Mutational analysis of a minibinder against cytidine deaminase

The target was cytidine deaminase from Eubacteriales: MDEKKLIEMAMDVRKNSYSPYSKFSVGAALLTDSGKVYTGVNVENVSFGATNCAERTAVFKAVSEGELKIKAVAVCGDSESITLPCGICRQVILEFGDKDTKIICANKKGDYKVFTLEELLPYAFTKF

The starting minibinder was: GELRRKLYEALEKAVKQLEHRRDHPELYGGEGDVQYFADLVAQVIEFFKRYGVDPTEAYDRLYRAVREAFPDDPAAMRRILAALRRAAQ

Predicted structure:
């Protein structure tokens, strides 16, 4: 599974975003160590604290099916600039990944940059 | 001992994450980042208090780090400092 294919999956699923309050749709596609792919979209709520991001949707789907090791996550927002995961999502991905996990951040056209989790969340809290 | 070392290690990690935001603001910017840092600083203070270690040094270091990390976003800075203050009280 290459980066462009994972981005295409994130772009495609983004069409299903539930984002009536911000009007900013986000799609994500997650590759596990076993080679399975899980997709997610942001799902907004009128109560802001109940909103859930695309990346976490994908992670929770994977974990719910017993996939506990994440190799890469692609994220694509409805923006001219690339979309990066927020700090909460970076930490959630790290729980099931490691410092070398690839984060592929794309704009709405599929232009992208690849980061490692270490680049986006250095000095993160890890398990005690 | 071991507990005190782990508390200061957590403090150091939190300070360094804030310094990363200071040094690489282009890697941050969303509401989830503000909430992440608010939770981070509060969690460190709560750990110090829960285990009976005086949080004054941790508070002072986190306060300074937050002020330095968000010069371009005073609203974010105020929210994070409020979370820090609440945890310390």
């Amino acid at each position: 599974m290459d980066e462009k294919k994972l981005i295409e999956m994130a772009m495609d699923v983004r069409k299903n975003s539930y984002s009536p309050y911000s009007k900013f749709s986000v799609g994500a596609a997650l590759l596990t160590d076993s080679g399975k792919v899980y997709t997610g979209v942001n799902v907004e709520n009128v109560s802001f604290g109940a909103t859930n991001c695309a990346e976490r949707t994908a992670v929770f789907k994977a974990v719910s099916e017993g996939e506990l090791k994440i190799k890469a996550v692609a994220v694509c927002g409805d923006s001219e600039s690339i979309t990066l995961p927020c700090g909460i999502c970076r930490q959630v991905i790290l729980e099931f990944g490691d410092k070398d996990t690839k984060i592929i951040c794309a704009n709405k056209k599929g232009d992208y940059k690849v980061f490692t989790l270490e680049e986006l969340l250095p000095y993160a809290f890890t398990k005690f | 001992g071991e507990l005190r070392r782990k508390l200061y290690e957590a403090l150091e990690k939190a300070v360094k994450q804030l310094e990363h935001r200071r040094d690489h603001p282009e890697l941050y910017g969303g509401e989830g980042d503000v909430q992440y840092f608010a939770d981070l600083v509060a969690q460190v203070i709560e750990f110090f208090k829960r285990y009976g270690v005086d949080p004054t040094e941790a508070y002072d270091r986190l306060y300074r780090a937050v002020r330095e990390a968000f010069p371009d976003d005073p609203a974010a800075m105020r929210r994070i400092l409020a979370a820090l203050r609440r945890a310390a009280q």

All structures and effects described here are computed predictions, and none was tested in the laboratory.

The first variant, G32M with Q35L, was predicted to destabilize the complex. In binder helix 2, Gly32 had grazed target Cys86, Gly87 and Ile88, and Gln35 had rested against Ile88. The variant could not be placed reliably, leaving its contacts unknown, but methionine may have crowded that surface.

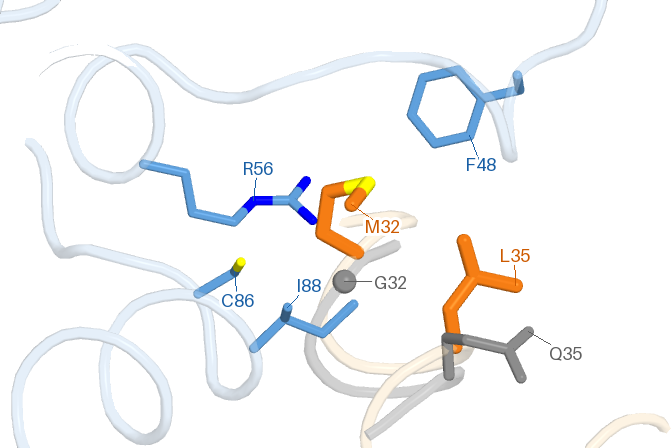
G32M and Q35L near target Cys86 and Ile88, with old side chains gray, new ones orange and target residues blue. Throughout, dashed lines are the polar contacts of just the one model drawn; the text follows the consensus of the predictions, so the two can differ.

With K13S and Q43E, predicted binding was much weaker. Binder Lys13 had lain against target Tyr123 and Phe125, and binder Gln43 against Phe125. No dependable complex emerged, perhaps because serine was too short to cover the rings or glutamate brought charge beside one.

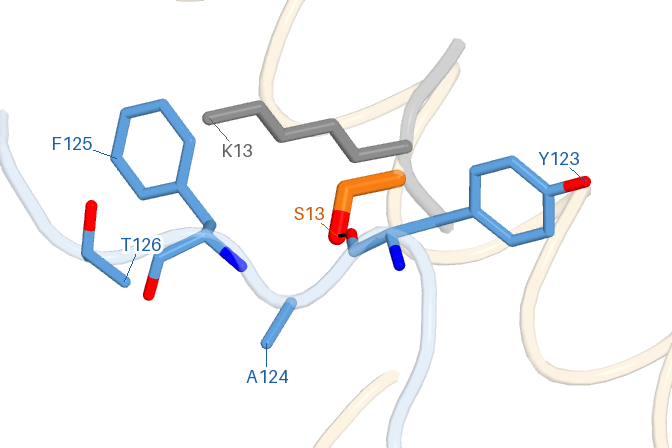
K13S beside target Tyr123 and Phe125.

Pairing A10L with G32M was predicted to be deleterious. Ala10, in binder helix 1, had only brushed target Phe125, and the new contacts were uncertain. The recurrence of G32M cast suspicion on methionine, although it was never tried alone.

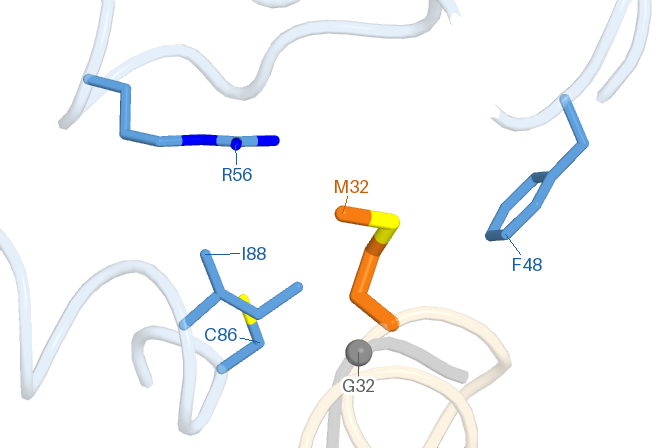
G32M near target Cys86 and Ile88.

D33E with L40K weakened the modelled interaction. Binder Asp33 had touched target Cys86 and hydrogen-bonded to the Gly87 backbone, while binder Leu40 had met target Phe125. The new arrangement was unresolved; the longer acid may have misplaced the bond, or lysine may have suited the aromatic ring poorly.

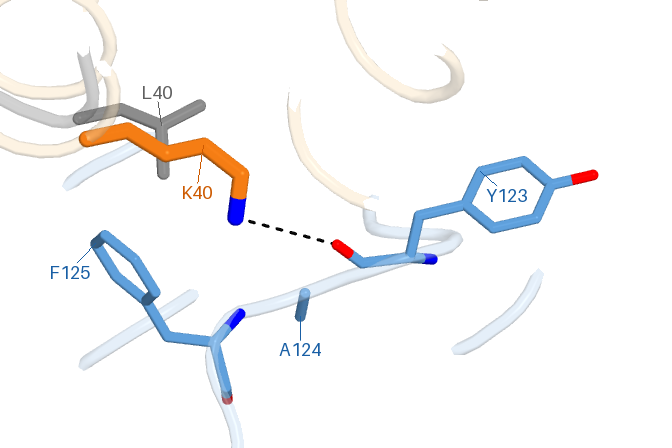
L40K beside target Tyr123, Ala124 and Phe125.

The variant carrying L40I and Q43E was expected to be a much weaker binder. Both original helix 2 residues had contacted target Phe125, and their replacements could not be located with confidence. Both variants containing Q43E had now fared badly, consistent with a cost for negative charge there, though the branching of isoleucine could also have mattered.

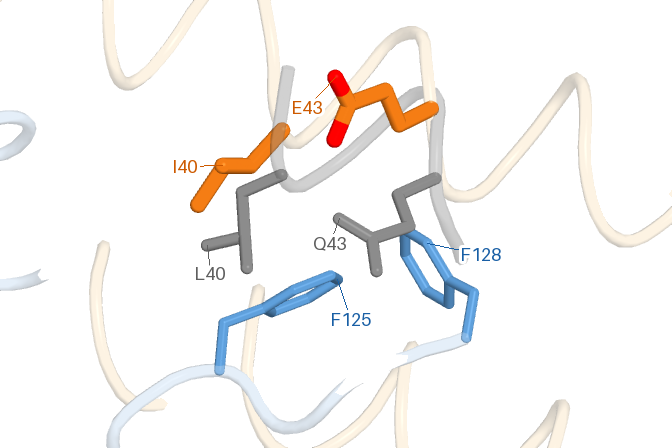
Q43E and L40I near target Phe125 and Phe128.

E26R and Y28M, in the binder loop between helices 1 and 2, gave weaker predicted binding. Glu26 had marginally contacted target Leu84, as Tyr28 had target Arg90 and Leu120. With no trustworthy structure, these faint contacts did not explain the result.

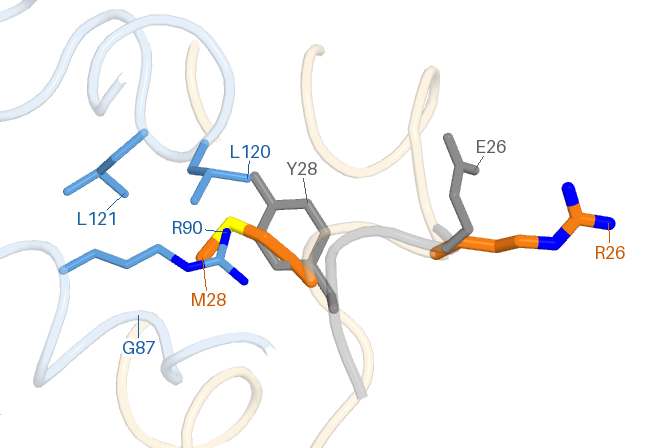
Y28M and E26R near target Arg90 and Leu120.

K16F with L27I was predicted to destabilize the complex. Binder Lys16 had leaned on target Tyr123, and binder Leu27 had nestled against target Phe115 and Leu120 while its backbone hydrogen-bonded to Arg90. The new geometry was uncertain, but either a rigid ring or branching near the loop backbone could have disturbed the fit.

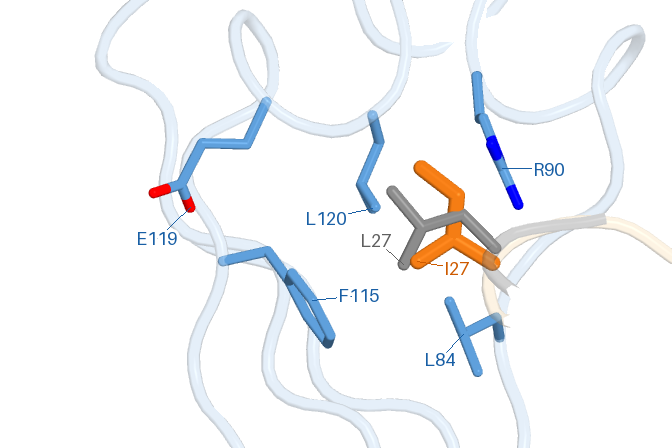
L27I among target Arg90, Phe115 and Leu120.

Q17F and Q35V together were predicted to be strongly deleterious. Binder Gln17 had contacted target Tyr123 and hydrogen-bonded to its backbone, a bond the phenylalanine side chain cannot make. Valine might also have fallen short of target Ile88, though no reliable model was available to show this.

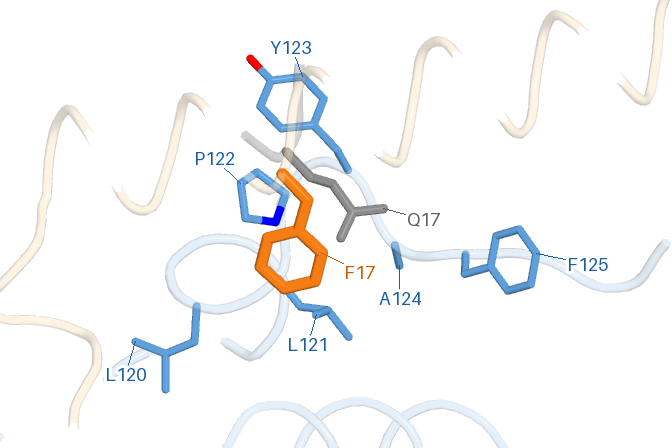
Q17F beside target Pro122 and Tyr123.

With H20Y and G32I, the modelled interaction became much weaker. Binder His20 had sat against target Pro122 and hydrogen-bonded to the Glu119 backbone. The variant had no well-defined placement, possibly through loss of that bond or through bulk at binder position 32.

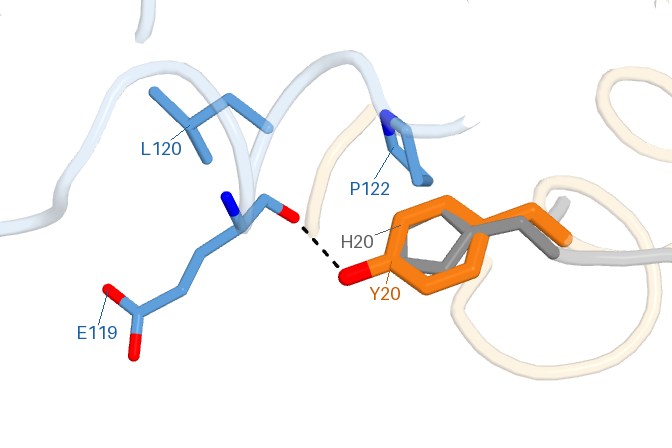
H20Y near target Glu119 and Pro122.

L27R with F47Y was predicted to destabilize the complex severely. Binder Leu27 had adjoined target Phe115 and Leu120, and binder Phe47 had met target Phe128. The new contacts were undetermined, but arginine plausibly clashed chemically with a nonpolar patch beside the positive target Arg90, and the tyrosine hydroxyl may have added a cost.

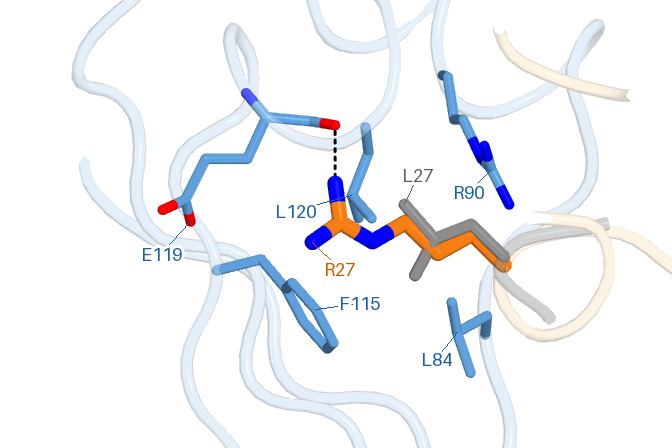
L27R among target Arg90, Phe115 and Leu120.

For H20N with G32F, predicted binding was much weaker. The mutations removed the binder ring next to target Pro122 and added one near Cys86 and Ile88, and no credible complex resulted. Every enlargement of binder Gly32 had accompanied a loss, suggesting limited room. The starting design remained the current lead.

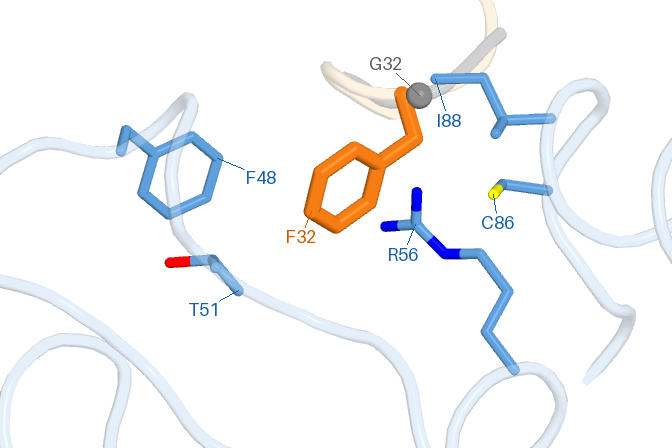
G32F near target Phe48, Cys86 and Ile88.

Y28W with L40F was predicted to stabilize the complex greatly, and this variant became the current lead. Binder Trp28 lay against target Arg90, which tyrosine had only skimmed, and binder Phe40 kept the contact with target Phe125. A broad indole suits arginine and aromatic rings pair well, so either mutation could have contributed. Elsewhere, binder Lys13 exchanged its contact with target Phe125 for a hydrogen bond to Thr126, and binder Gln17 left target Tyr123 to bond with the Pro122 backbone.

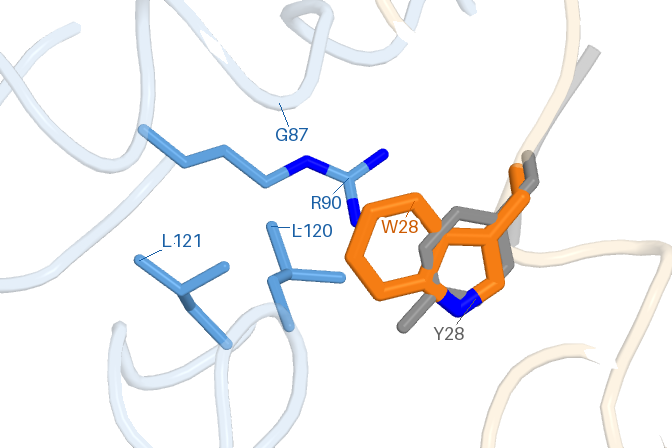
Y28W beside target Arg90 and Leu120.

Adding K6L and Y36N to the current lead was predicted to be strongly deleterious. Binder Lys6 had contacted target Phe128, and binder Tyr36 had spanned target Gly87, Ile88, Gln91 and Leu121. The variant could not be positioned reliably; a small, polar asparagine probably could not cover that patch, though K6L may have shared the blame.

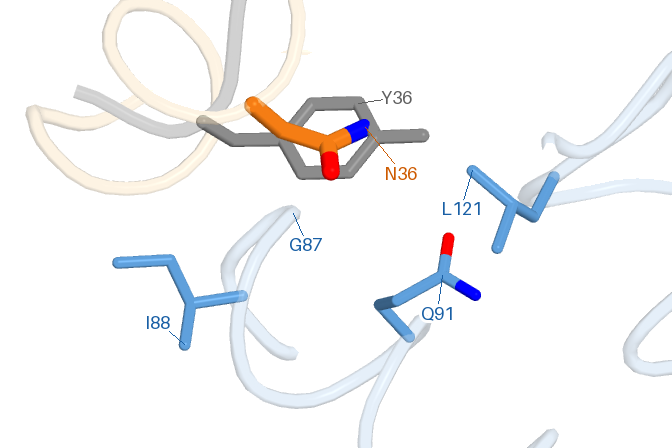
Y36N facing target Gly87, Ile88, Gln91 and Leu121.

L27F with D33R made the modelled interaction much weaker. Binder Leu27 had touched target Phe115 and bonded through its backbone to Arg90, while binder Asp33 had bonded to the target Gly87 backbone. The larger replacements may have disrupted these anchors, but their contacts were unresolved.

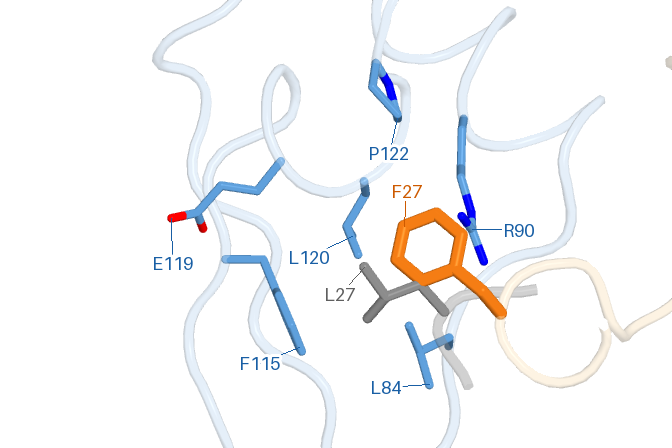
L27F near target Arg90 and Phe115.

The variant with Y36F and F47M was expected to be a weaker binder than the current lead. Binder Phe36 retained target Gly87, Ile88 and Leu121 but lost Gln91, and binder Met47 retained target Phe128 but lost Phe125. Binder Gln17 also shifted back from target Pro122 to Tyr123, and binder Ala10 lost target Phe128. The hydroxyl at position 36, the ring at 47, or both appeared useful.

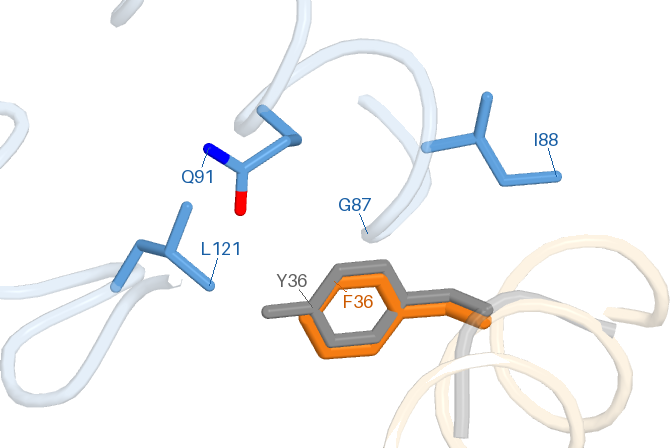
Y36F facing target Gly87, Ile88, Gln91 and Leu121.

K6A with A10E gave weaker predicted binding. Both binder positions still touched target Phe128, and Glu10 gained a hydrogen bond to target Thr126, so the contacts did not explain the loss. Charge beside the ring, or the smaller surface of alanine, may have outweighed the new bond.

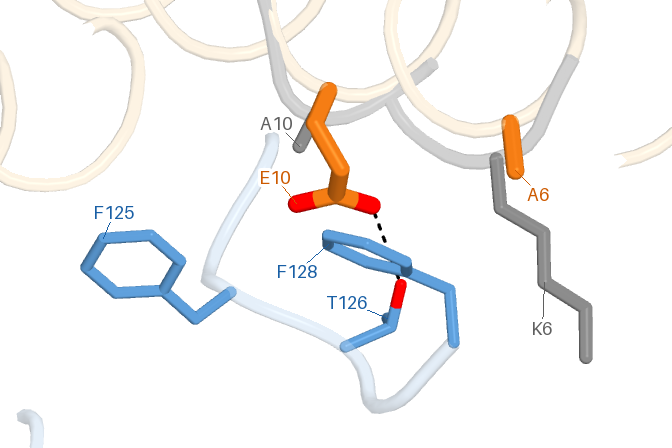
A10E and K6A near target Thr126 and Phe128.

A10L with H20F was predicted to be beneficial, and both mutations were kept. Binder Leu10 contacted target Phe125, whereas alanine had contacted Phe128, which binder Leu3 now reached. Binder Phe20 rested on target Pro122, as histidine had in the current lead. Added nonpolar surface probably helped at one or both sites, and the earlier loss with A10L may have reflected its partner, G32M.

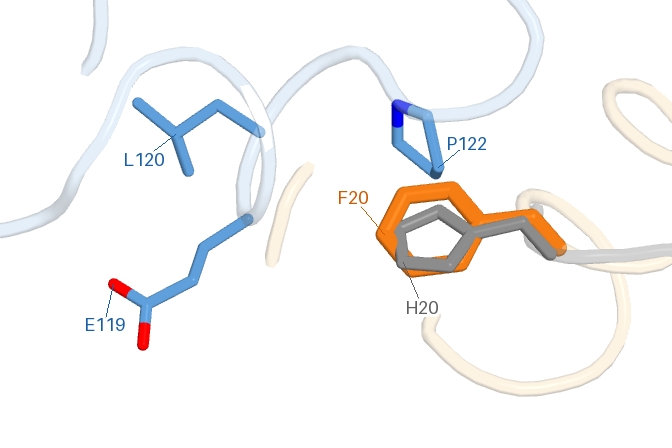
H20F near target Glu119, Leu120 and Pro122.

The best design overall carried A10L, H20F, Y28W and L40F, and its predicted binding was much stronger than that of the start. Its sequence was: GELRRKLYELLEKAVKQLEFRRDHPELWGGEGDVQYFADFVAQVIEFFKRYGVDPTEAYDRLYRAVREAFPDDPAAMRRILAALRRAAQ

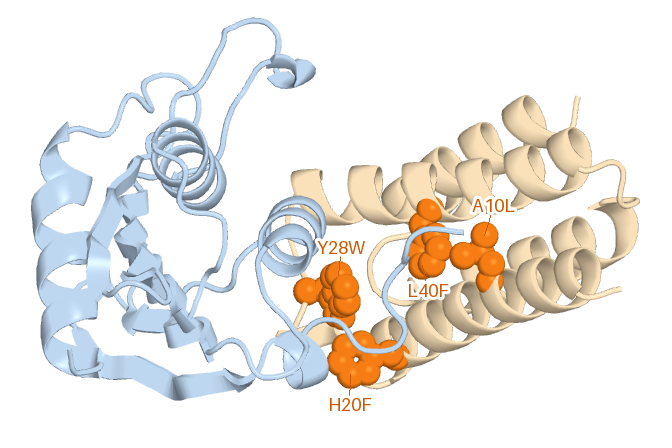
The final complex, with the target pale blue, the binder pale orange and the mutated side chains as orange spheres.

Overall, the predictions favored nonpolar and aromatic cover for target Phe125 and Phe128, supplied by binder Leu3, Leu7, Leu10, Phe40, Phe47 and Tyr51, with Lys6 and a neutral Gln43 alongside. They also favored binder Phe20 against target Pro122, Trp28 against target Arg90, Leu27 against target Phe115, and Tyr36 across target Gly87, Ile88 and Leu121. Polar side chains at binder Lys13, Gln17 and Asp33 provided hydrogen bonds to target Thr126 and the backbones of Pro122 and Gly87, respectively.

In the binder, the predictions argued against enlarging Gly32, replacing Leu27 or Asp33, shrinking Lys13 or Tyr36, and introducing charge at positions 10, 40 or 43. Because mutations were always made in pairs, each single-position preference remained an inference.